# A nanobody against a YdhG-like domain

A loop tryptophan is the most distinctive feature of this site on a YdhG-like domain-containing protein, presenting a broad aromatic face among tyrosines, lysines and short hydrophobic side chains. Our binder is a nanobody, and each step tests replacements on the incumbent, the best design so far. Every structure and outcome here comes from computation, with no affinity measured.

Target: MAATPISVDAYLAEQPEATRAVLQRIRETIHRVLPETGEKISYAIPAVTLDGRAFMSFAGWKAHVSVYPVPEGDEAFDRAVEPYRSGRGTLKFPLGEPIPYDLIAQAAVRLAERERDR

Starting nanobody: QVQLAESGGGLVQPGGSLRLSCSASGGTDDILLMGWYRQAPGKQRELVASILIEDADKTNYADSVKGRFTISRDNVEKRVYLEMNNLKPEDTAVYYCNAPIFFREYWGQGTQVTVSS

Here is the predicted structure of the unmutated complex.
């Protein structure tokens, strides 16, 4: 039985190589577009933070990676995320298909704006 | 919205066993993790066990219950169990099912477990 990871680095180290590479790139992409953000483990998965407050999470699974939650956006953004939507607010990205890192970056920016307005 | 329902609590003697069950209904597609917390009178609510729903091999336990309690889920998604063996008086508490969704937590109403000789 695996313990809850103590850091995002520890979480990624437990992932299969292909999944780890995708998650590492998601992580890097988010911090690149939002350099003020930090990270922690929240609910056993990586979370992105502003001033220690988590506002976005990402995780690897057997056949996909996920991002949480889906932000509200303009009509173009909402159309772009719809193919990946699962449930009300999860985005799922199959590992066997190209990962839309730019779309994930857009989601991160929108979630950060929402968090800053709190 | 998501509803969580616990069952399986009761009165048991030290050394006994109970099995708690929690079912989730409503908008459950976004549930990533389910877990059990407990709260004894006058104490803070504490994590007992949790399980990642999409990867049931990833579980977490409080040190005080390791080796005695087992969290699991069945093949029907969004239902979890807590098998409690070798129960001790200090396990007496209200046990709550928990499911976080998007940094918002959902809780059941609780089921009482009492371990008393």

Numbering runs sequentially along each chain, rather than by an antibody scheme.

## Step 1

The variant with G to R at position 27, in CDR1, is predicted to bind less tightly than the incumbent. G27 has no stable target contact, and the variant cannot be placed reliably, so contacts offer no explanation. The loop may need glycine's flexibility.

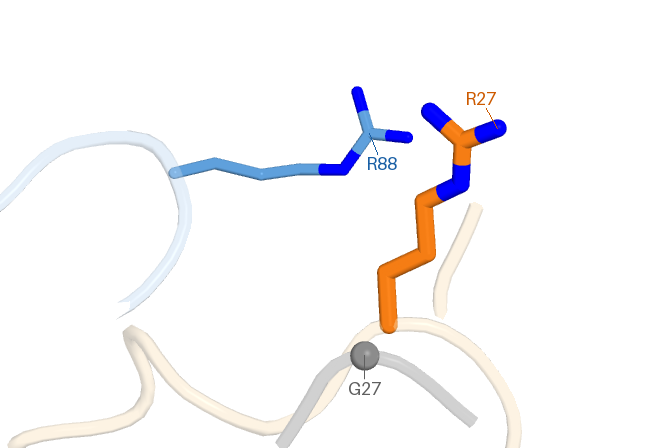
G to R at position 27 near target R88, with the old side chain gray, the new one orange and target residues blue. Throughout, dashed lines are the polar contacts of just the one model drawn; only those that persist from model to model count as bonds in the text.

## Step 2

With F to L at position 103 and E to G at position 105, both in CDR3, predicted engagement is impaired. F103 lies against target A54, F55 and M56, while E105 packs against and hydrogen-bonds to target Y43. The variant's pose is uncertain, and either loss could be responsible.

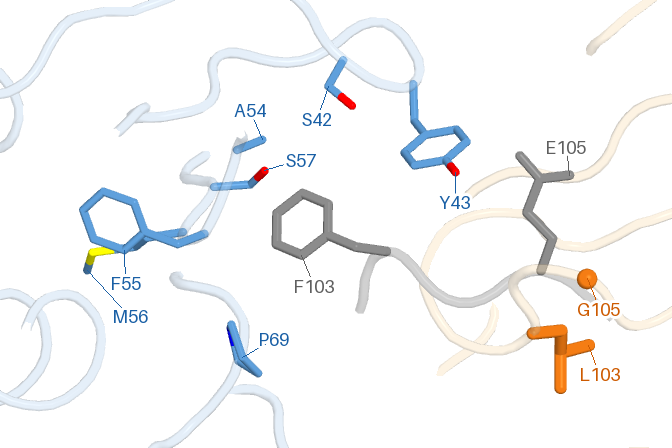
F to L at position 103 and E to G at position 105, overlaid on the earlier pose, with target Y43, A54, F55 and M56.

## Step 3

T to W at position 59, in CDR2, leaves the modelled binding about equally strong. T59 grazes target M1 and A2, and the much larger indole merely brushes A2. The incumbent stays.

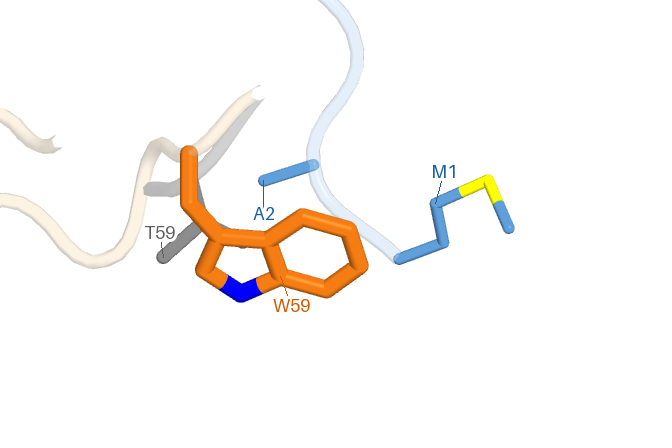
T to W at position 59 beside target M1 and A2.

## Step 4

Given D to Y at position 30 in CDR1 and K to N at position 58 in CDR2, predicted binding drops. D30 hydrogen-bonds to target T90 and the backbone of R88 and G89, whereas K58 only skims target E14. No reliable pose emerges. I suspect the lost carboxylate, which suits backbone amides, but the pair is not separated.

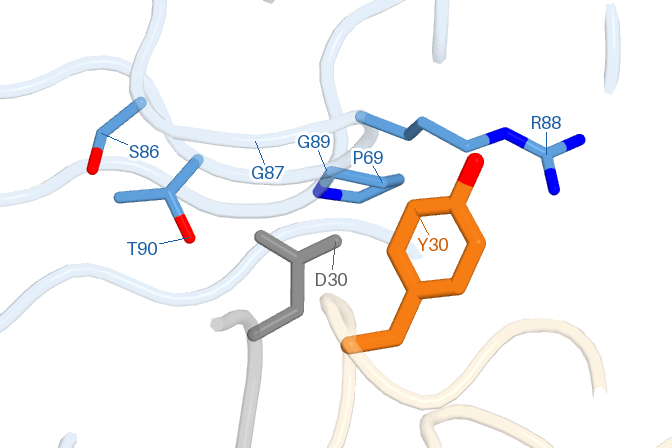
D to Y at position 30 beside target R88, G89 and T90.

## Step 5

With L to F at position 52 and A to G at position 56, both in CDR2, estimated affinity is higher than the incumbent's. L52 reaches only target W61; F52 also covers A44 and I45, plausibly filling this hydrophobic patch better. Neither residue at 56 makes steady contact, while binder E54 gains packing against target H64. Both replacements carry forward.

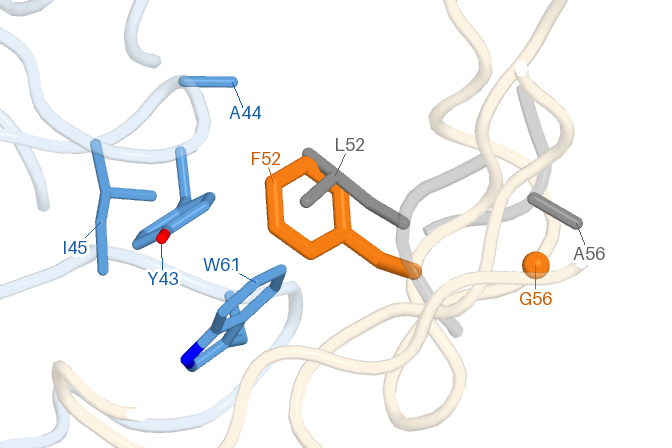
L to F at position 52 and A to G at position 56, with target A44, I45 and W61.

## Step 6

For D to G at position 57 in CDR2 and E to D at position 105 in CDR3, the prediction is an improvement. Position 57 gives up a marginal touch on target K62, and the shorter D105 keeps the hydrogen bond and packing with target Y43. Binder F103 picks up target S57, while binder E54 loses target H64. These shifts do not clearly explain the gain, but both replacements are kept.

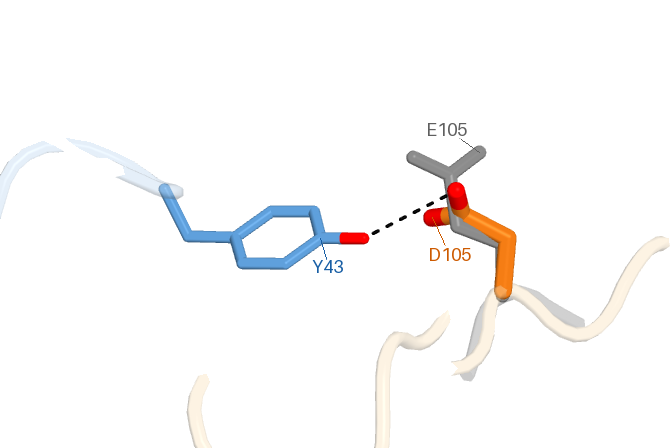
E to D at position 105 beside target Y43.

## Step 7

The variant with D to T at position 29 in CDR1 and E to F at position 54 in CDR2 is predicted to bind far less tightly. D29 scarcely meets target G87, but E54 rests on target W61 and forms a salt bridge with K92. Phenylalanine cannot supply that charge, a likely cause, although the pose is unresolved and both residues change.

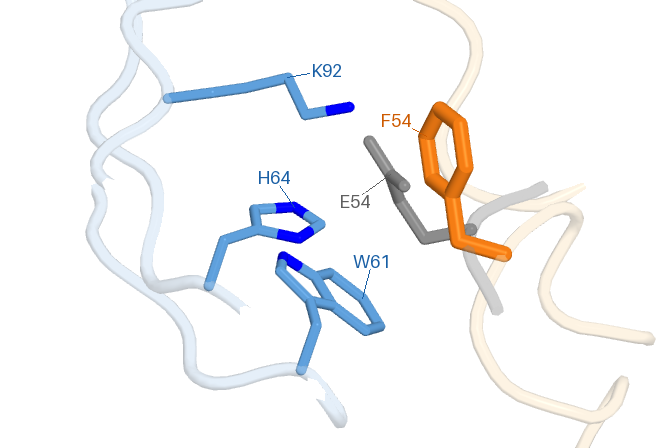
E to F at position 54 among target W61, H64 and K92.

## Step 8

If CDR2 takes F to L at position 52 and T to H at position 59, engagement is expected to be severely impaired. L52 retreats to target W61 alone, abandoning A44 and I45. H59 packs against target M1, and binder F103 trades target S57 for Y43. Together with step 5, this suggests that the ring at 52 matters.

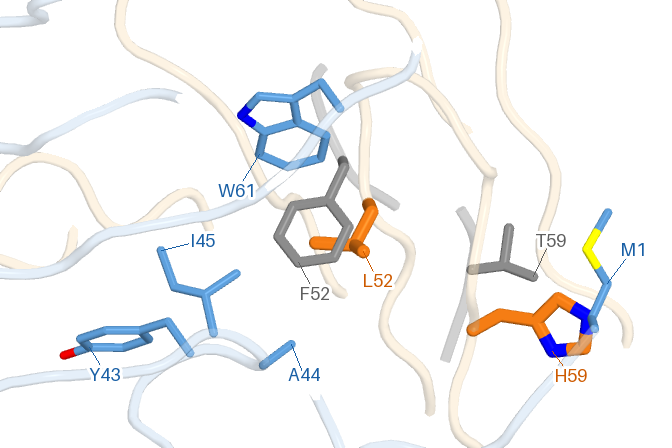
F to L at position 52 and T to H at position 59, with target M1, A44, I45 and W61.

## Step 9

T to W at position 59, tried on the current incumbent, strengthens modelled binding. The indole now packs against target M1, which threonine only grazes. Binder E54 hydrogen-bonds to target H64, binder D55 makes a backbone-to-backbone hydrogen bond with target K62, and binder F103 reaches target Y43. The same replacement is neutral in step 3, so its value apparently depends on the intervening changes. W59 carries forward.

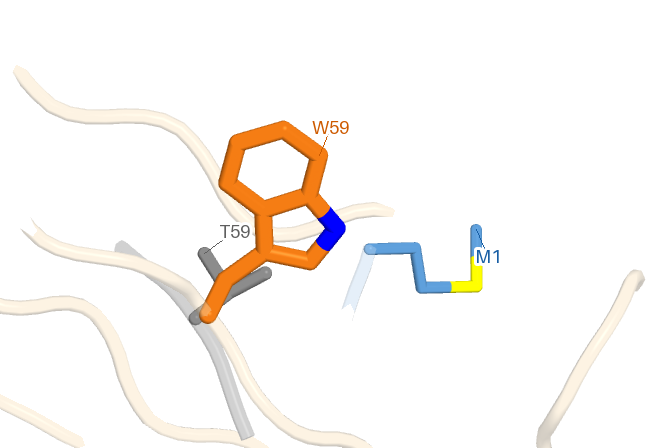
T to W at position 59 beside target M1.

## Step 10

Given F to A at position 52 in CDR2 and I to Q at position 101 in CDR3, predicted binding falls sharply. No dependable pose is found. I101 has no lasting target contact, so the likelier cause is that a methyl group cannot cover target A44, I45 and W61 as F52 does. An effect of Q101 on its loop remains possible.

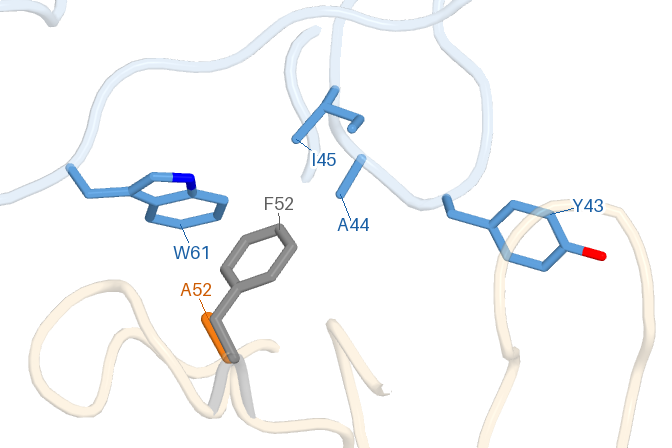
F to A at position 52, overlaid on the earlier pose, with target A44, I45 and W61.

## Step 11

With F to V at position 103 alone, estimated affinity is far below the incumbent's. F103 spans target Y43 and the strand from A54 to S57; valine holds none of them, presumably being too short. Binder L33 also loses target Y43, and binder E54 its hydrogen bond to target H64.

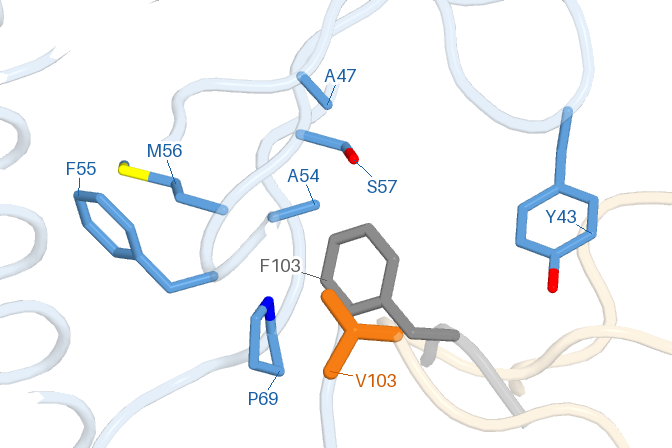
F to V at position 103 with target Y43, A54, F55, M56 and S57.

## Step 12

For W to M at position 59 and F to Y at position 102 in CDR3, the prediction is a steep decline. M59 lets go of target M1. Y102 keeps phenylalanine's packing on target Y68, P69 and G89 and adds a hydrogen bond to the G89 backbone. Yet in CDR1, D29 loses target G87, D30 a hydrogen bond to T90, and L32 its packing on I45. The hydroxyl may disturb that loop, though M59 could also be responsible.

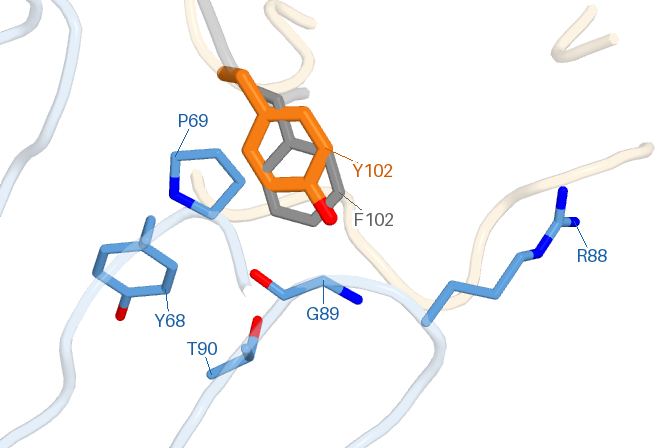
F to Y at position 102 with target Y68, P69, G89 and T90.

## Step 13

The variant with G to V at position 56 and F to L at position 102 is predicted to bind much less tightly. V56 loses glycine's faint contact with target W61 and K62, and L102 keeps target P69 and G89 but misses Y68. Binder D30 and D55 gain some packing, but D55 loses its backbone bond to target K62, binder L32 leaves target Y68, and binder F103 leaves target Y43. Either a stiffer CDR2 or the missing ring could account for this.

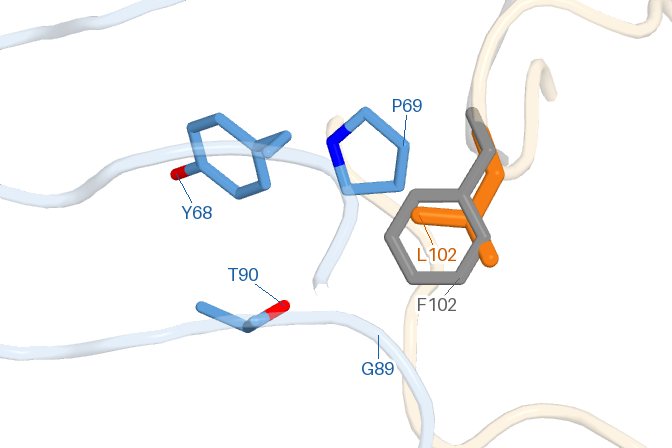
F to L at position 102 with target Y68, P69 and G89.

## Step 14

With L to G at position 32 in CDR1 and F to M at position 102, expected engagement is greatly impaired. L32 touches target I45, W61 and Y68, and F102 also leans on Y68. Changing both plausibly strips that tyrosine of its hydrophobic partners, but the pose is too uncertain to tell.

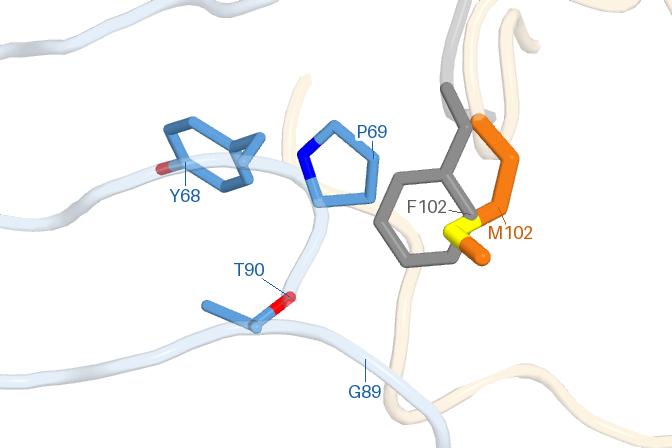
F to M at position 102, overlaid on the earlier pose, with target Y68, P69 and G89.

## Step 15

L to I at position 32 and R to T at position 104 in CDR3 together strengthen modelled binding. I32 retains target Y68 but gives up I45 and W61. T104, like arginine, only brushes target Y43, and binder E54 loses its hydrogen bond to target H64. The contacts do not explain the gain, though removing a positive charge may help at a site bearing lysines and arginine. Both replacements carry forward.

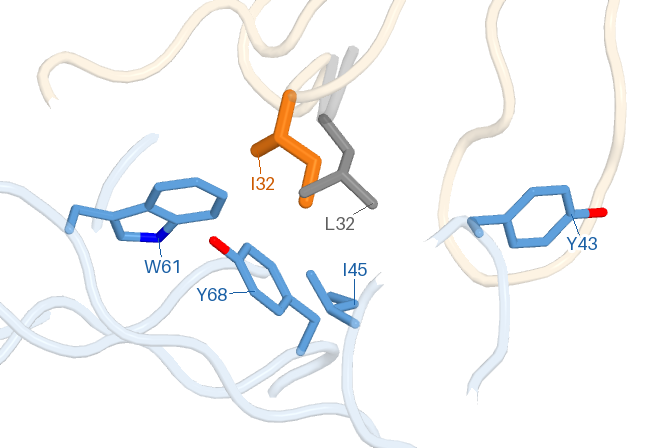
L to I at position 32 with target I45, W61 and Y68.

## Step 16

Given F to R at position 102, predicted binding drops steeply. Arginine keeps target P69, loses Y68 and G89, and brings its charge close to target R88. Binder D30 also loses its hydrogen bonds to target T90. Poorer packing and repulsion probably combine.

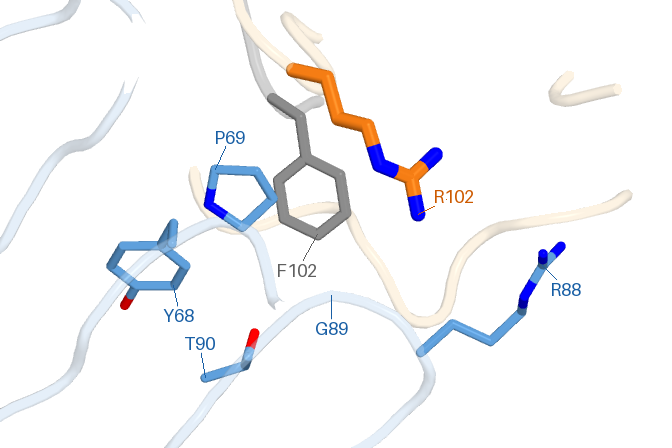
F to R at position 102 with target Y68, P69, R88, G89 and T90.

## Step 17

With E to A at position 54, estimated affinity is much lower than the incumbent's. Alanine still touches target W61, but the salt bridge to K92 disappears, as does binder D55's backbone bond to target K62. As step 7 suggests, hydrophobic contact seems a poor substitute for the carboxylate.

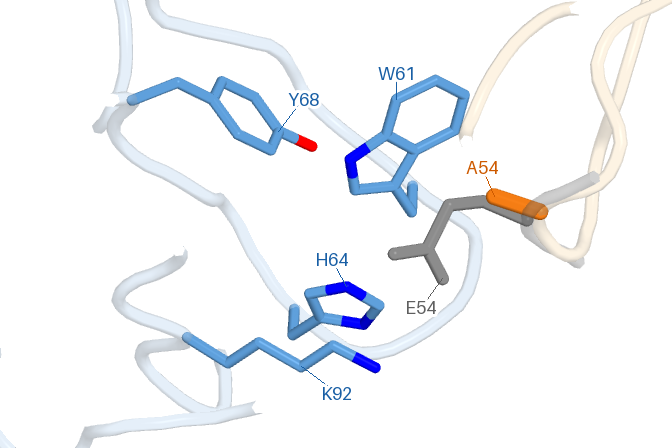
E to A at position 54 with target W61 and K92.

## What this target wants

The best design comes from step 15 and is predicted to bind far better than the start, with a confidently modelled interface. It combines I32, F52, G56, G57, W59, T104 and D105.

Final nanobody: QVQLAESGGGLVQPGGSLRLSCSASGGTDDIILMGWYRQAPGKQRELVASIFIEDGGKWNYADSVKGRFTISRDNVEKRVYLEMNNLKPEDTAVYYCNAPIFFTDYWGQGTQVTVSS

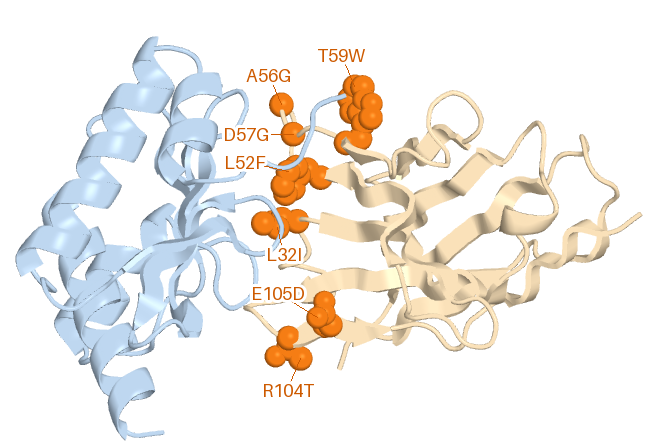
The final complex, with the target pale blue, the binder pale orange and side chains that differ from the start as orange spheres.

The predictions favor phenylalanines on the hydrophobic patches: binder F52 over target A44, I45 and W61, F102 against Y68, P69 and G89, and F103 along A54 to M56. Single replacements support this at 102 and 103, while the case for 52 rests on paired changes.

They also favor well-placed acids, most clearly binder E54 opposite target K92. Binder D30 grips the target's R88 to T90 loop, and either D or E at 105 hydrogen-bonds to target Y43. Binder W59 helps when it can pack on target M1, and position 32 accommodates an aliphatic side chain against target Y68.

The predictions argue against shrinking those rings, removing the acids, or placing a positive charge at 102 near target R88.